# Designing a minibinder against kinesin light chain

The target was kinesin light chain from Pleosporomycetidae, possibly a single domain of it.

Target sequence: MHRQTLATREKVLGKEHPDTLTSVYCLAYLLADRHRYDESAALYKRACAGYRTVLGNDHPTTRACREHYTKMLASREQDPASLPPKIP

Starting binder sequence: SSDELEEVLESERAQEAFRALQEFARINTEINHGDDFEEKVEKAERLERRIAALIEAIEPEDEEERESLIDLFNAFRPILREAIEAREQ

A model of the two together, with the target as the first chain:
Amino acid sequence: MHRQTLATREKVLGKEHPDTLTSVYCLAYLLADRHRYDESAALYKRACAGYRTVLGNDHPTTRACREHYTKMLASREQDPASLPPKIP
Amino acid sequence: SSDELEEVLESERAQEAFRALQEFARINTEINHGDDFEEKVEKAERLERRIAALIEAIEPEDEEERESLIDLFNAFRPILREAIEAREQ
């Protein structure tokens, strides 16, 4: 059994504060709706992971976040304008 | 993260609606536990009316932003219902 530190718990609680996760989730949805799929994906990954940790896999918000992320990915694959990546 | 919002939404009215939607979405994560269930339901219902009014007030030249907020609102309203149901089990 590993002894986990206060630093580990503080990292989880700080990064996964409900206000932070909710802001990230809402913004991910908005970006996807505006066809900014790569930015949206980065935020969805963060929100989904955080909600899974804080609320658990079965919480309605966690399931909705994953469902919305999946739908965004499907939309990106079907959108011809989104196929070429932007060039720096 | 308000800097990122201003980069995505230009209308201040749309930004207000989005912030109210964030507060609504936060209630979804809290409502299935804690002591103040009825207060949270009332707050969520007030936010729904406020969000609808803010979206209606978005100017016609900002219709694309208005539609995005409508889509977001419709995506998040069912989550509240599921969270309430999960609590009542």
């Amino acid at each position: 059994m590993h002894r986990q530190t206060l630093a580990t718990r503080e990292k989880v609680l700080g990064k996964e504060h409900p206000d932070t996760l909710t802001s990230v989730y809402c913004l991910a949805y908005l970006l996807a709706d505006r066809h900014r799929y790569d930015e949206s994906a980065a935020l969805y990954k963060r929100a989904c992971a955080g909600y899974r940790t804080v609320l658990g896999n079965d919480h309605p918000t966690t399931r909705a976040c994953r469902e919305h992320y999946t739908k965004m990915l499907a939309s990106r694959e079907q959108d011809p304008a989104s196929l070429p990546p932007k060039i720096p | 993260s308000s800097d990122e919002l201003e980069e995505v939404l230009e209308s201040e009215r749309a930004q207000e609606a989005f912030r109210a939607l964030q507060e609504f979405a936060r209630i979804n994560t809290e409502i299935n536990h804690g002591d103040d269930f009825e207060e949270k339901v009332e707050k969520a219902e007030r936010l729904e009316r406020r969000i609808a009014a803010l979206i209606e007030a978005i100017e016609p030249e900002d219709e694309e932003e208005r539609e995005s907020l409508i889509d977001l609102f419709n995506a998040f309203r069912p989550i509240l219902r599921e969270a309430i149901e999960a609590r009542e089990q």

All structures and outcomes here were computed, so better and worse refer to predicted interface scores rather than measured affinities.

## Trial 1: F76T

With F76T, in its fourth helix, the binder was predicted to bind worse than the starting design. The phenylalanine ring had rested against target Y25, C26 and Y29, whereas threonine made no lasting contact. A small polar side chain probably could not cover this largely aromatic patch. The starting sequence remained the working design.

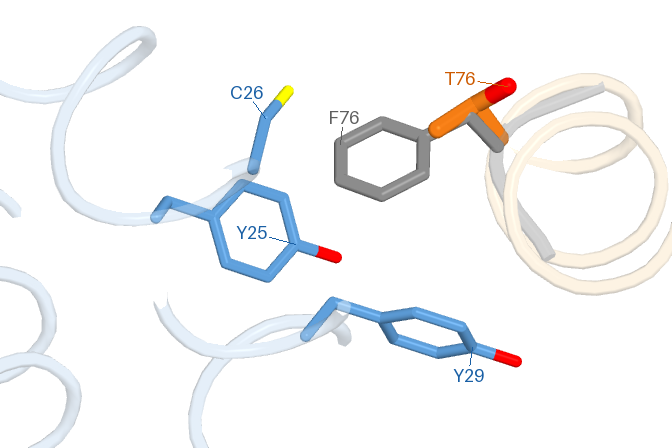
F76T beside target Y25, C26 and Y29, with the old side chain in gray, the new one in orange and target residues in blue. Each close-up shows one of several predicted models, with close polar atoms joined by dashes; a bond that most other predictions lack is treated as absent in the text.

## Trial 2: I79V

I79V, a turn further along helix 4, gave a poorer predicted binder and was dropped. Isoleucine had spanned target P60 and A64. Valine, one carbon smaller, met P60 and H59 but no longer reached A64, and binder A75 came away from target Y29. The extra reach of isoleucine seemed to help seat this helix.

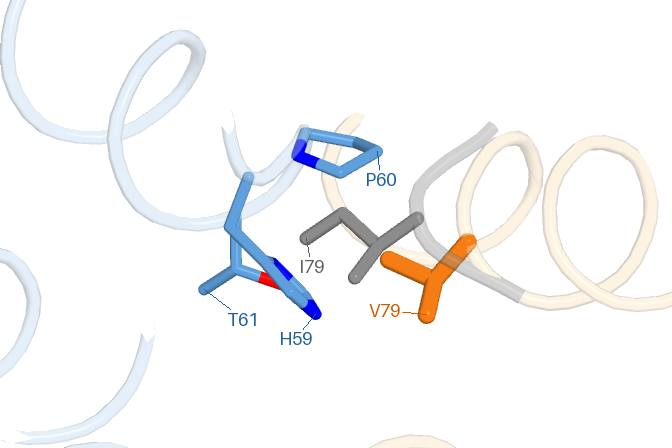
I79V near target H59, P60 and T61, with the old binder overlaid on the new pose.

## Trial 3: E7P

E7P, in helix 1, left predicted binding about the same and was not adopted. Glutamate had formed a salt bridge with target R36 while lying near the like charge of target E39. Proline only grazed R36, but binder E6 and V8 gained backbone hydrogen bonds to target R36 and R34, respectively. These gains and the relief of repulsion may have offset the lost bridge.

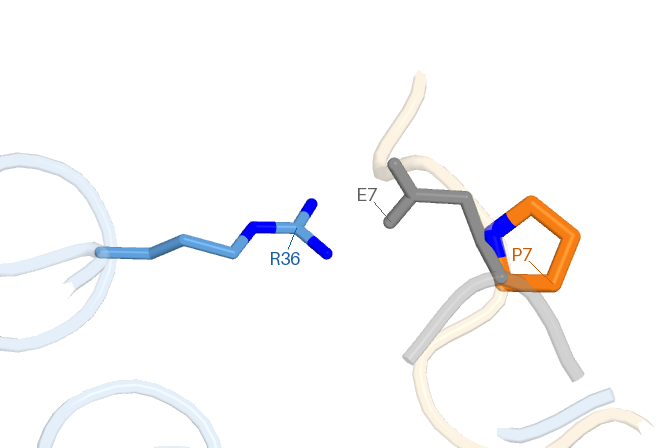
E7P beside target R36.

## Trial 4: E65I

The helix 4 mutation E65I was far inferior by the score and was discarded. Both side chains merely brushed target R34, so direct contacts did not explain the large drop. Elsewhere, binder F76 lost its packing against target Y29, and binder N32 its hydrogen bond to target H59, although binder T29 gained a backbone bond to that histidine.

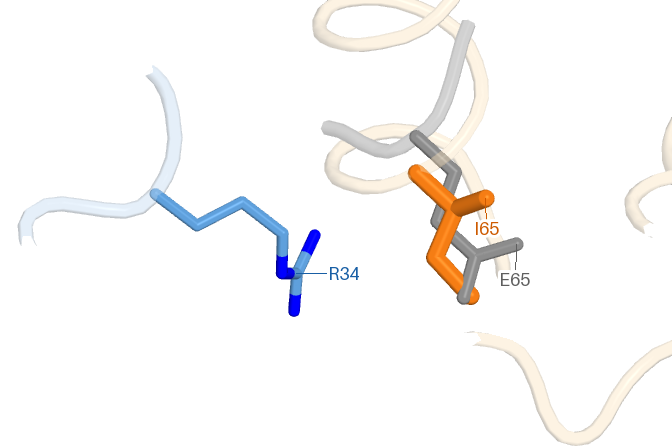
E65I beside target R34.

## Trial 5: D71V

D71V, also in helix 4, was predicted to bind much worse and was set aside. Aspartate had made a backbone hydrogen bond to target Y29 and lain against target D33, despite their shared negative charge. Valine removed that repulsion and packed against Y29, but the hydrogen bond disappeared, as did the contact of binder F76 with that tyrosine. A branched nonpolar group apparently suited this partly polar site poorly.

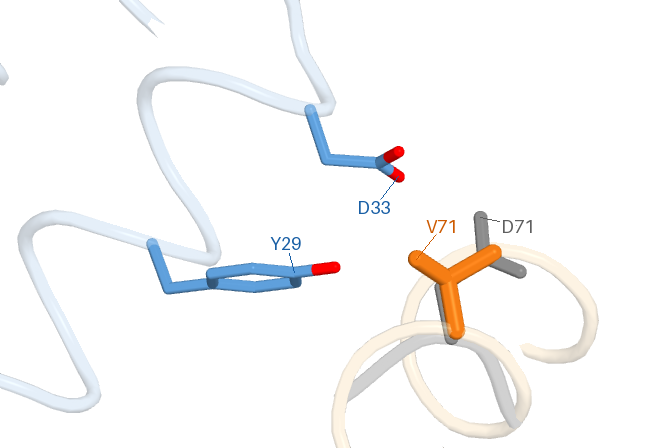
D71V with target Y29 and D33.

## Trial 6: S68R

S68R, in helix 4, produced a far poorer predicted binder, so serine stayed. Its hydroxyl had hydrogen-bonded to target D33. Arginine formed a salt bridge with D33 but also pressed against positively charged target R34, while binder F76 lost contact with target Y29. Bulk and repulsion may have outweighed the new charge pair.

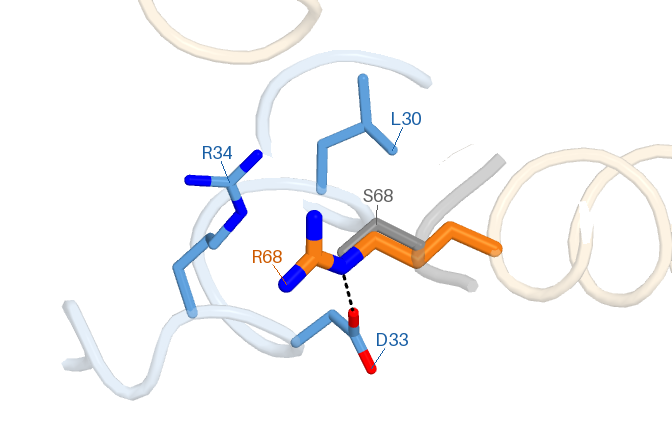
S68R among target L30, D33 and R34.

## Trial 7: F18Y

F18Y, in helix 2, was inferior to the working design by the score and was not kept. Phenylalanine had covered target C26, L27 and L30. Tyrosine retained C26 and L30 but exchanged packing against L27 for a hydrogen bond to its backbone, and binder F76 again parted from target Y29. Accommodating a hydroxyl on this nonpolar surface probably cost more than the bond returned.

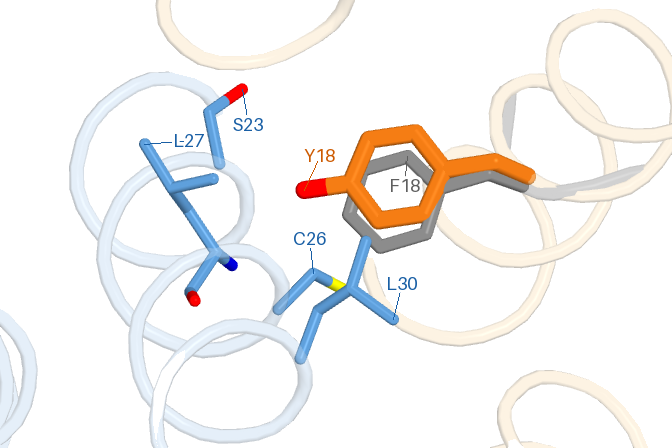
F18Y with target S23, C26, L27 and L30, the old binder superimposed on the new pose.

## Trial 8: A83P

Predicted binding was much worse with A83P, late in helix 4, and the mutation was rejected. Alanine had only skimmed target P60, and proline had no stable contact. Distant interactions also vanished, including the salt bridge from binder E7 to target R36. Proline lacks the backbone amide hydrogen that a helix uses, so distortion of the binder was a plausible cause.

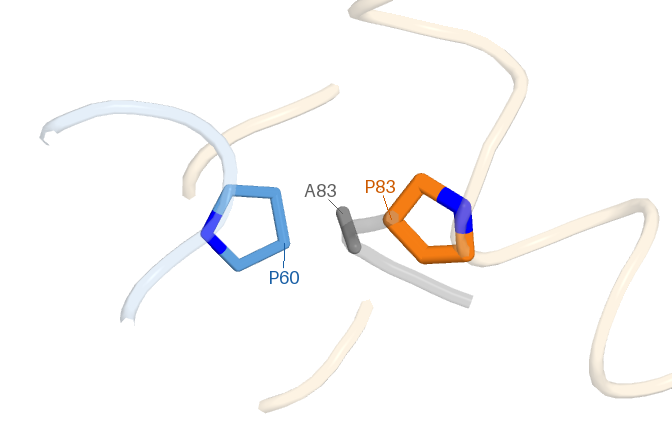
A83P near target P60.

## Trial 9: E7Q

E7Q, in helix 1, was about level with the working design by the score and was not carried forward. The salt bridge to target R36 gave way to a backbone hydrogen bond, and neutral glutamine removed the repulsion from target E39. Together with E7P, this suggested that the negative charge brought little net benefit.

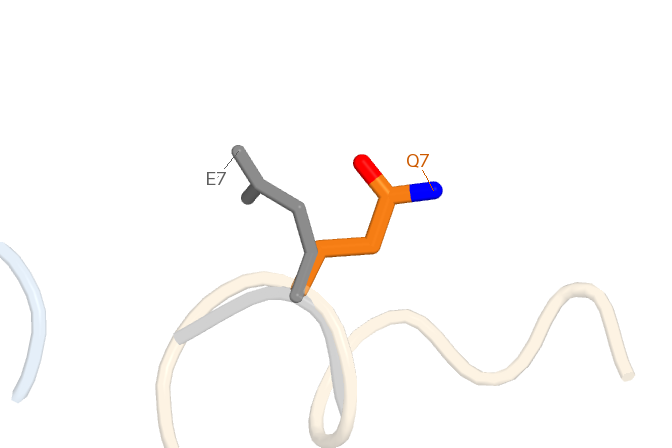
E7Q with the old binder overlaid on the new pose and no target residue near enough to draw.

## Trial 10: L72Y

L72Y, in helix 4, made a much poorer predicted binder and was discarded. Leucine had rested against target Y29. The variant could not be placed reliably on the target, so its contacts were unknown. The rigid, hydroxyl-bearing ring may have been too bulky or too polar for this space.

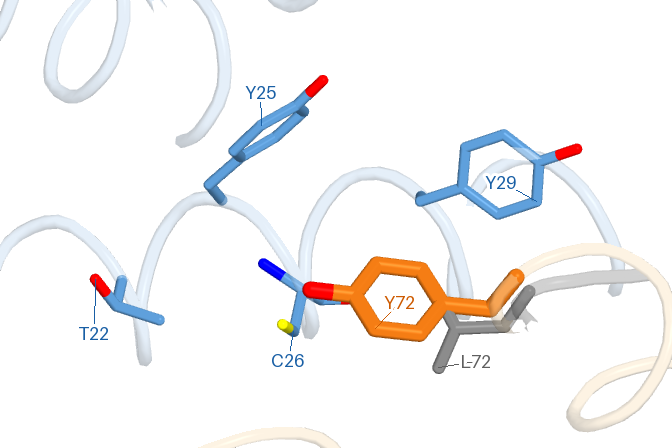
L72Y with target T22, Y25, C26 and Y29, the variant superimposed on the earlier design's pose.

## Trial 11: S68D

The binder carrying S68D in helix 4 was predicted to bind worse, and serine again stayed. In place of the hydrogen bond to target D33, aspartate touched target L30 and formed a salt bridge with target R34, but brought negative charge close to D33. Arginine had faced the mirror problem. With opposite charges adjacent on the target, a small neutral side chain seemed the best compromise.

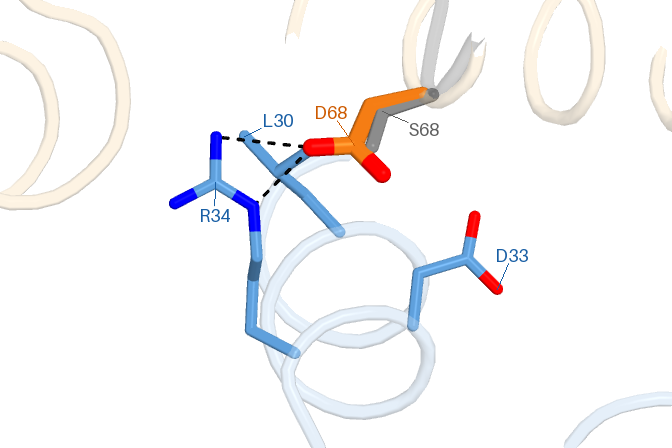
S68D among target L30, D33 and R34, with the old binder overlaid on the new pose.

## Trial 12: L72M

L72M, in helix 4, was predicted to bind better and entered the working design. Methionine preserved leucine's contact with target Y29 and also reached target C26. Binder D71 gained packing and a hydrogen bond with Y29, and binder A83 settled against target P60. A flexible, unbranched nonpolar chain probably filled space that leucine missed and tyrosine could not fit.

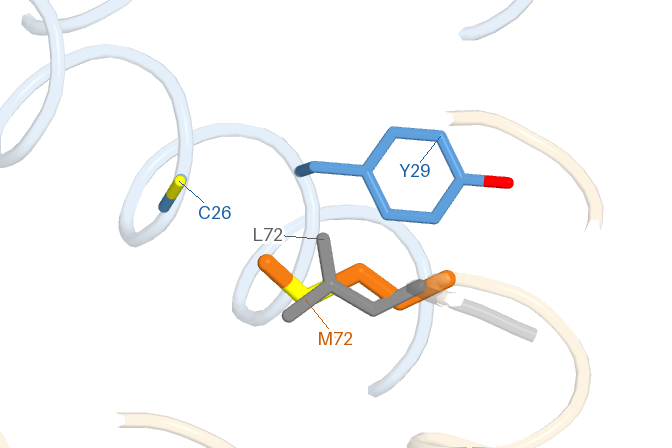
L72M with target C26 and Y29.

## Trial 13: N28H

Added to the L72M working design, N28H in helix 2 gave a comparable predicted binder and was not retained. Asparagine and histidine both made only glancing contact with target H59 and T61. The hydrogen bond from binder N32 to target H59 disappeared without evident cost, suggesting that its loss alone had not caused the earlier declines.

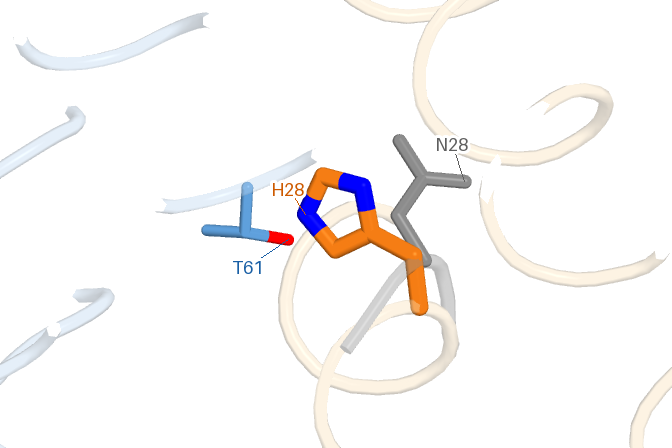
N28H near target T61.

## Trial 14: E65L

E65L, in helix 4, made little difference to predicted binding and was left out. Like glutamate, leucine scarcely reached target R34. Binder F76 gained contact with target H68, while binder F18 and V8 lost target L27 and L31, respectively. Loss of charge alone therefore seemed unlikely to explain E65I. Leucine suits helices better than isoleucine, but these trials also differed at binder position 72, leaving the cause uncertain.

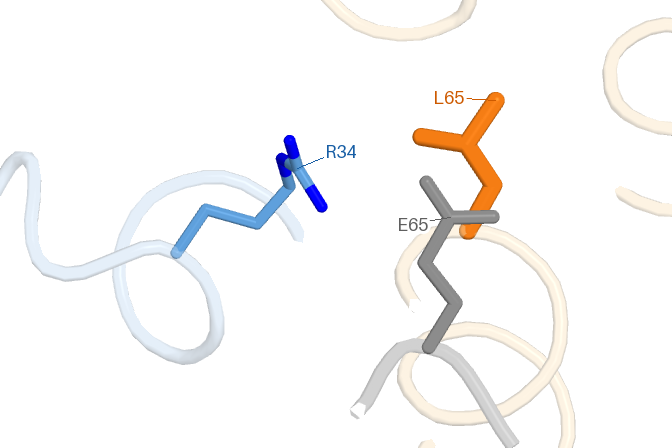
E65L beside target R34.

## Trial 15: A75I

By the score, A75I in helix 4 was far inferior, and alanine was retained. Isoleucine kept alanine's contact with target Y29 and added target H68. In helix 2, however, binder F18 lost target L27, and binder T29 traded packing against target T61 for a hydrogen bond. The larger side chain may have wedged the binder out of its close fit.

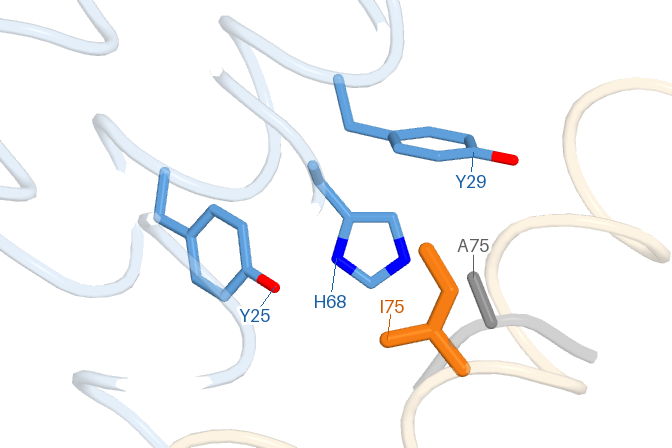
A75I with target Y25, Y29 and H68.

## Trial 16: E4D

E4D, early in helix 1, was predicted to bind about equally well and was not adopted. In the working design glutamate only brushed target L27, and the shorter aspartate made similarly faint contact with target T5. Shortening an acidic side chain at the rim apparently mattered little.

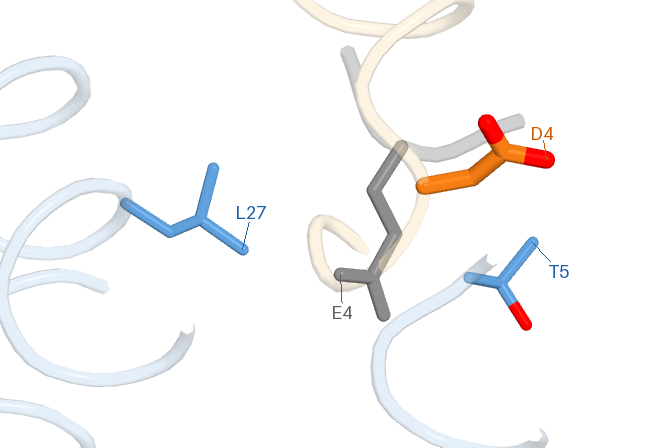
E4D near target T5 and L27.

## Trial 17: Q22H

The helix 2 mutation Q22H was neither superior nor inferior by the score, so glutamine remained. Histidine kept the contact with target C26, added packing against target T22 and S23, and hydrogen-bonded to the side chain and backbone of S23. Binder F76 gained target H68, but binder F18 lost target L27. The new bonds may simply have repaid the cost of removing polar groups from water.

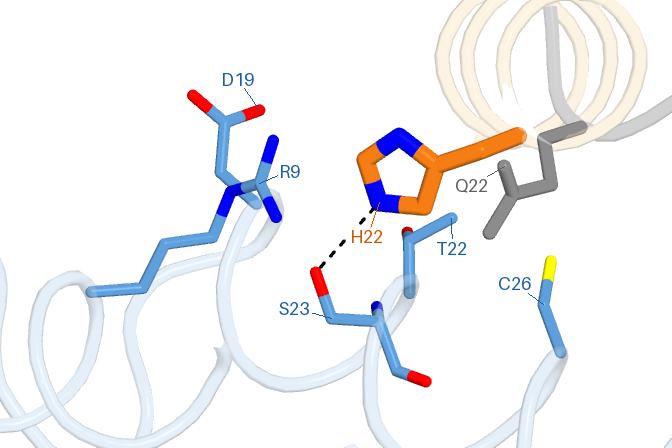
Q22H among target R9, D19, T22, S23 and C26.

## Trial 18: T29Y

T29Y, in helix 2, yielded a poorer predicted binder and was dropped. Threonine had fitted against target L55 and T61. The new tyrosine kept L55 but left T61 for target P18 and V54, while binder A83 lost its packing against target P60. The ring was probably too large for the niche that threonine occupied.

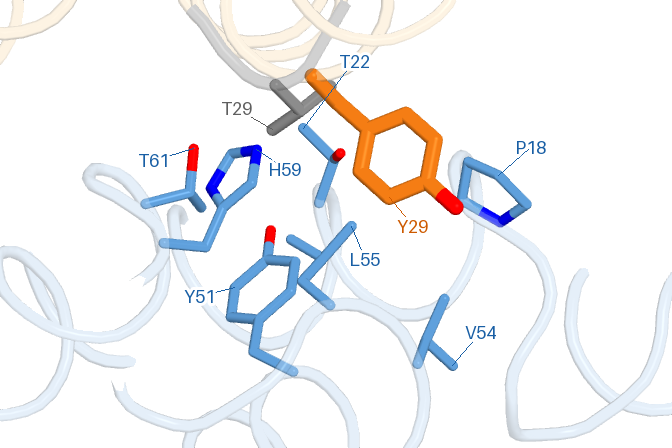
Binder T29Y among target P18, V54, L55, T61 and their neighbours.

## Trial 19: D71R

D71R, in helix 4, yielded a better predicted binder and joined L72M in the working design. Aspartate had packed against and hydrogen-bonded to target Y29, but sat near the like charge of target D33. Arginine made a backbone hydrogen bond to Y29 and a salt bridge with D33. Turning repulsion into attraction probably outweighed some lost packing, including that of binder V8 against target L31 and binder A83 against target P60. Valine, tested before L72M, had removed the charge without supplying either polar interaction.

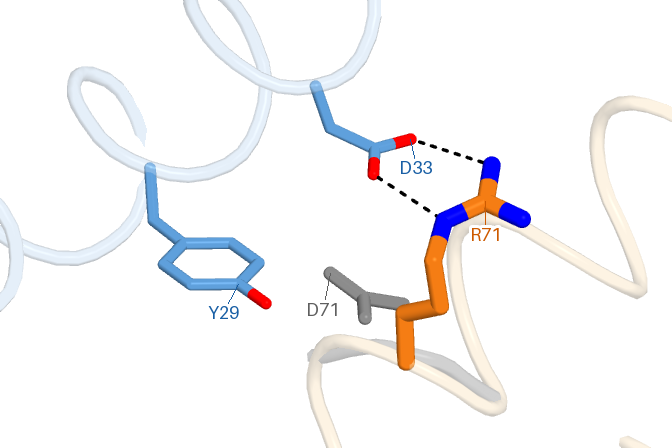
D71R with target Y29 and D33.

## The final design

The best design overall carried L72M+D71R and was predicted to bind far better than the start, with a confidently modelled interface. Each mutation had improved the prediction in its own trial.

Final binder sequence: SSDELEEVLESERAQEAFRALQEFARINTEINHGDDFEEKVEKAERLERRIAALIEAIEPEDEEERESLIRMFNAFRPILREAIEAREQ

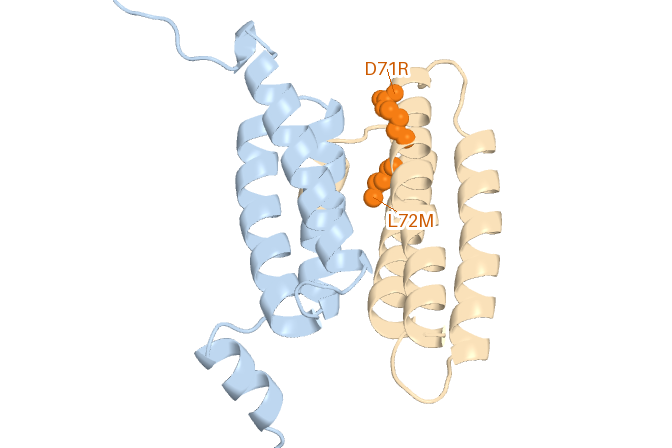
The final complex, with the target in pale blue, the binder in pale orange and the L72M+D71R side chains as orange spheres.

## What the predictions favored for this target

The predictions favored closely fitted nonpolar side chains over target Y25, C26, L27, Y29 and L30. On the binder, this meant phenylalanine at 18 and 76, flexible methionine at 72 and a small alanine at 75. Beside that core, they preferred binder I79 against target P60 and A64, and compact binder T29 against target L55 and T61.

At the charged edge, they favored arginine at binder 71 to pair with target D33, and neutral serine at 68, which hydrogen-bonded to both target D33 and R34 in the final model. Binder positions 4, 7, 22 and 28 tolerated the substitutions tested without gaining from them.

The changes to avoid were tyrosine at binder 18, 29 or 72, extra bulk at 75, smaller side chains at 76 or 79, either charge at 68, valine at 71 and proline at 83. Isoleucine at 65 was also strongly disfavored in the starting design, for unclear reasons. Added contacts alone did not ensure better predicted binding, and seemed to help when the side chain matched the local shape and charge while leaving the core packing intact.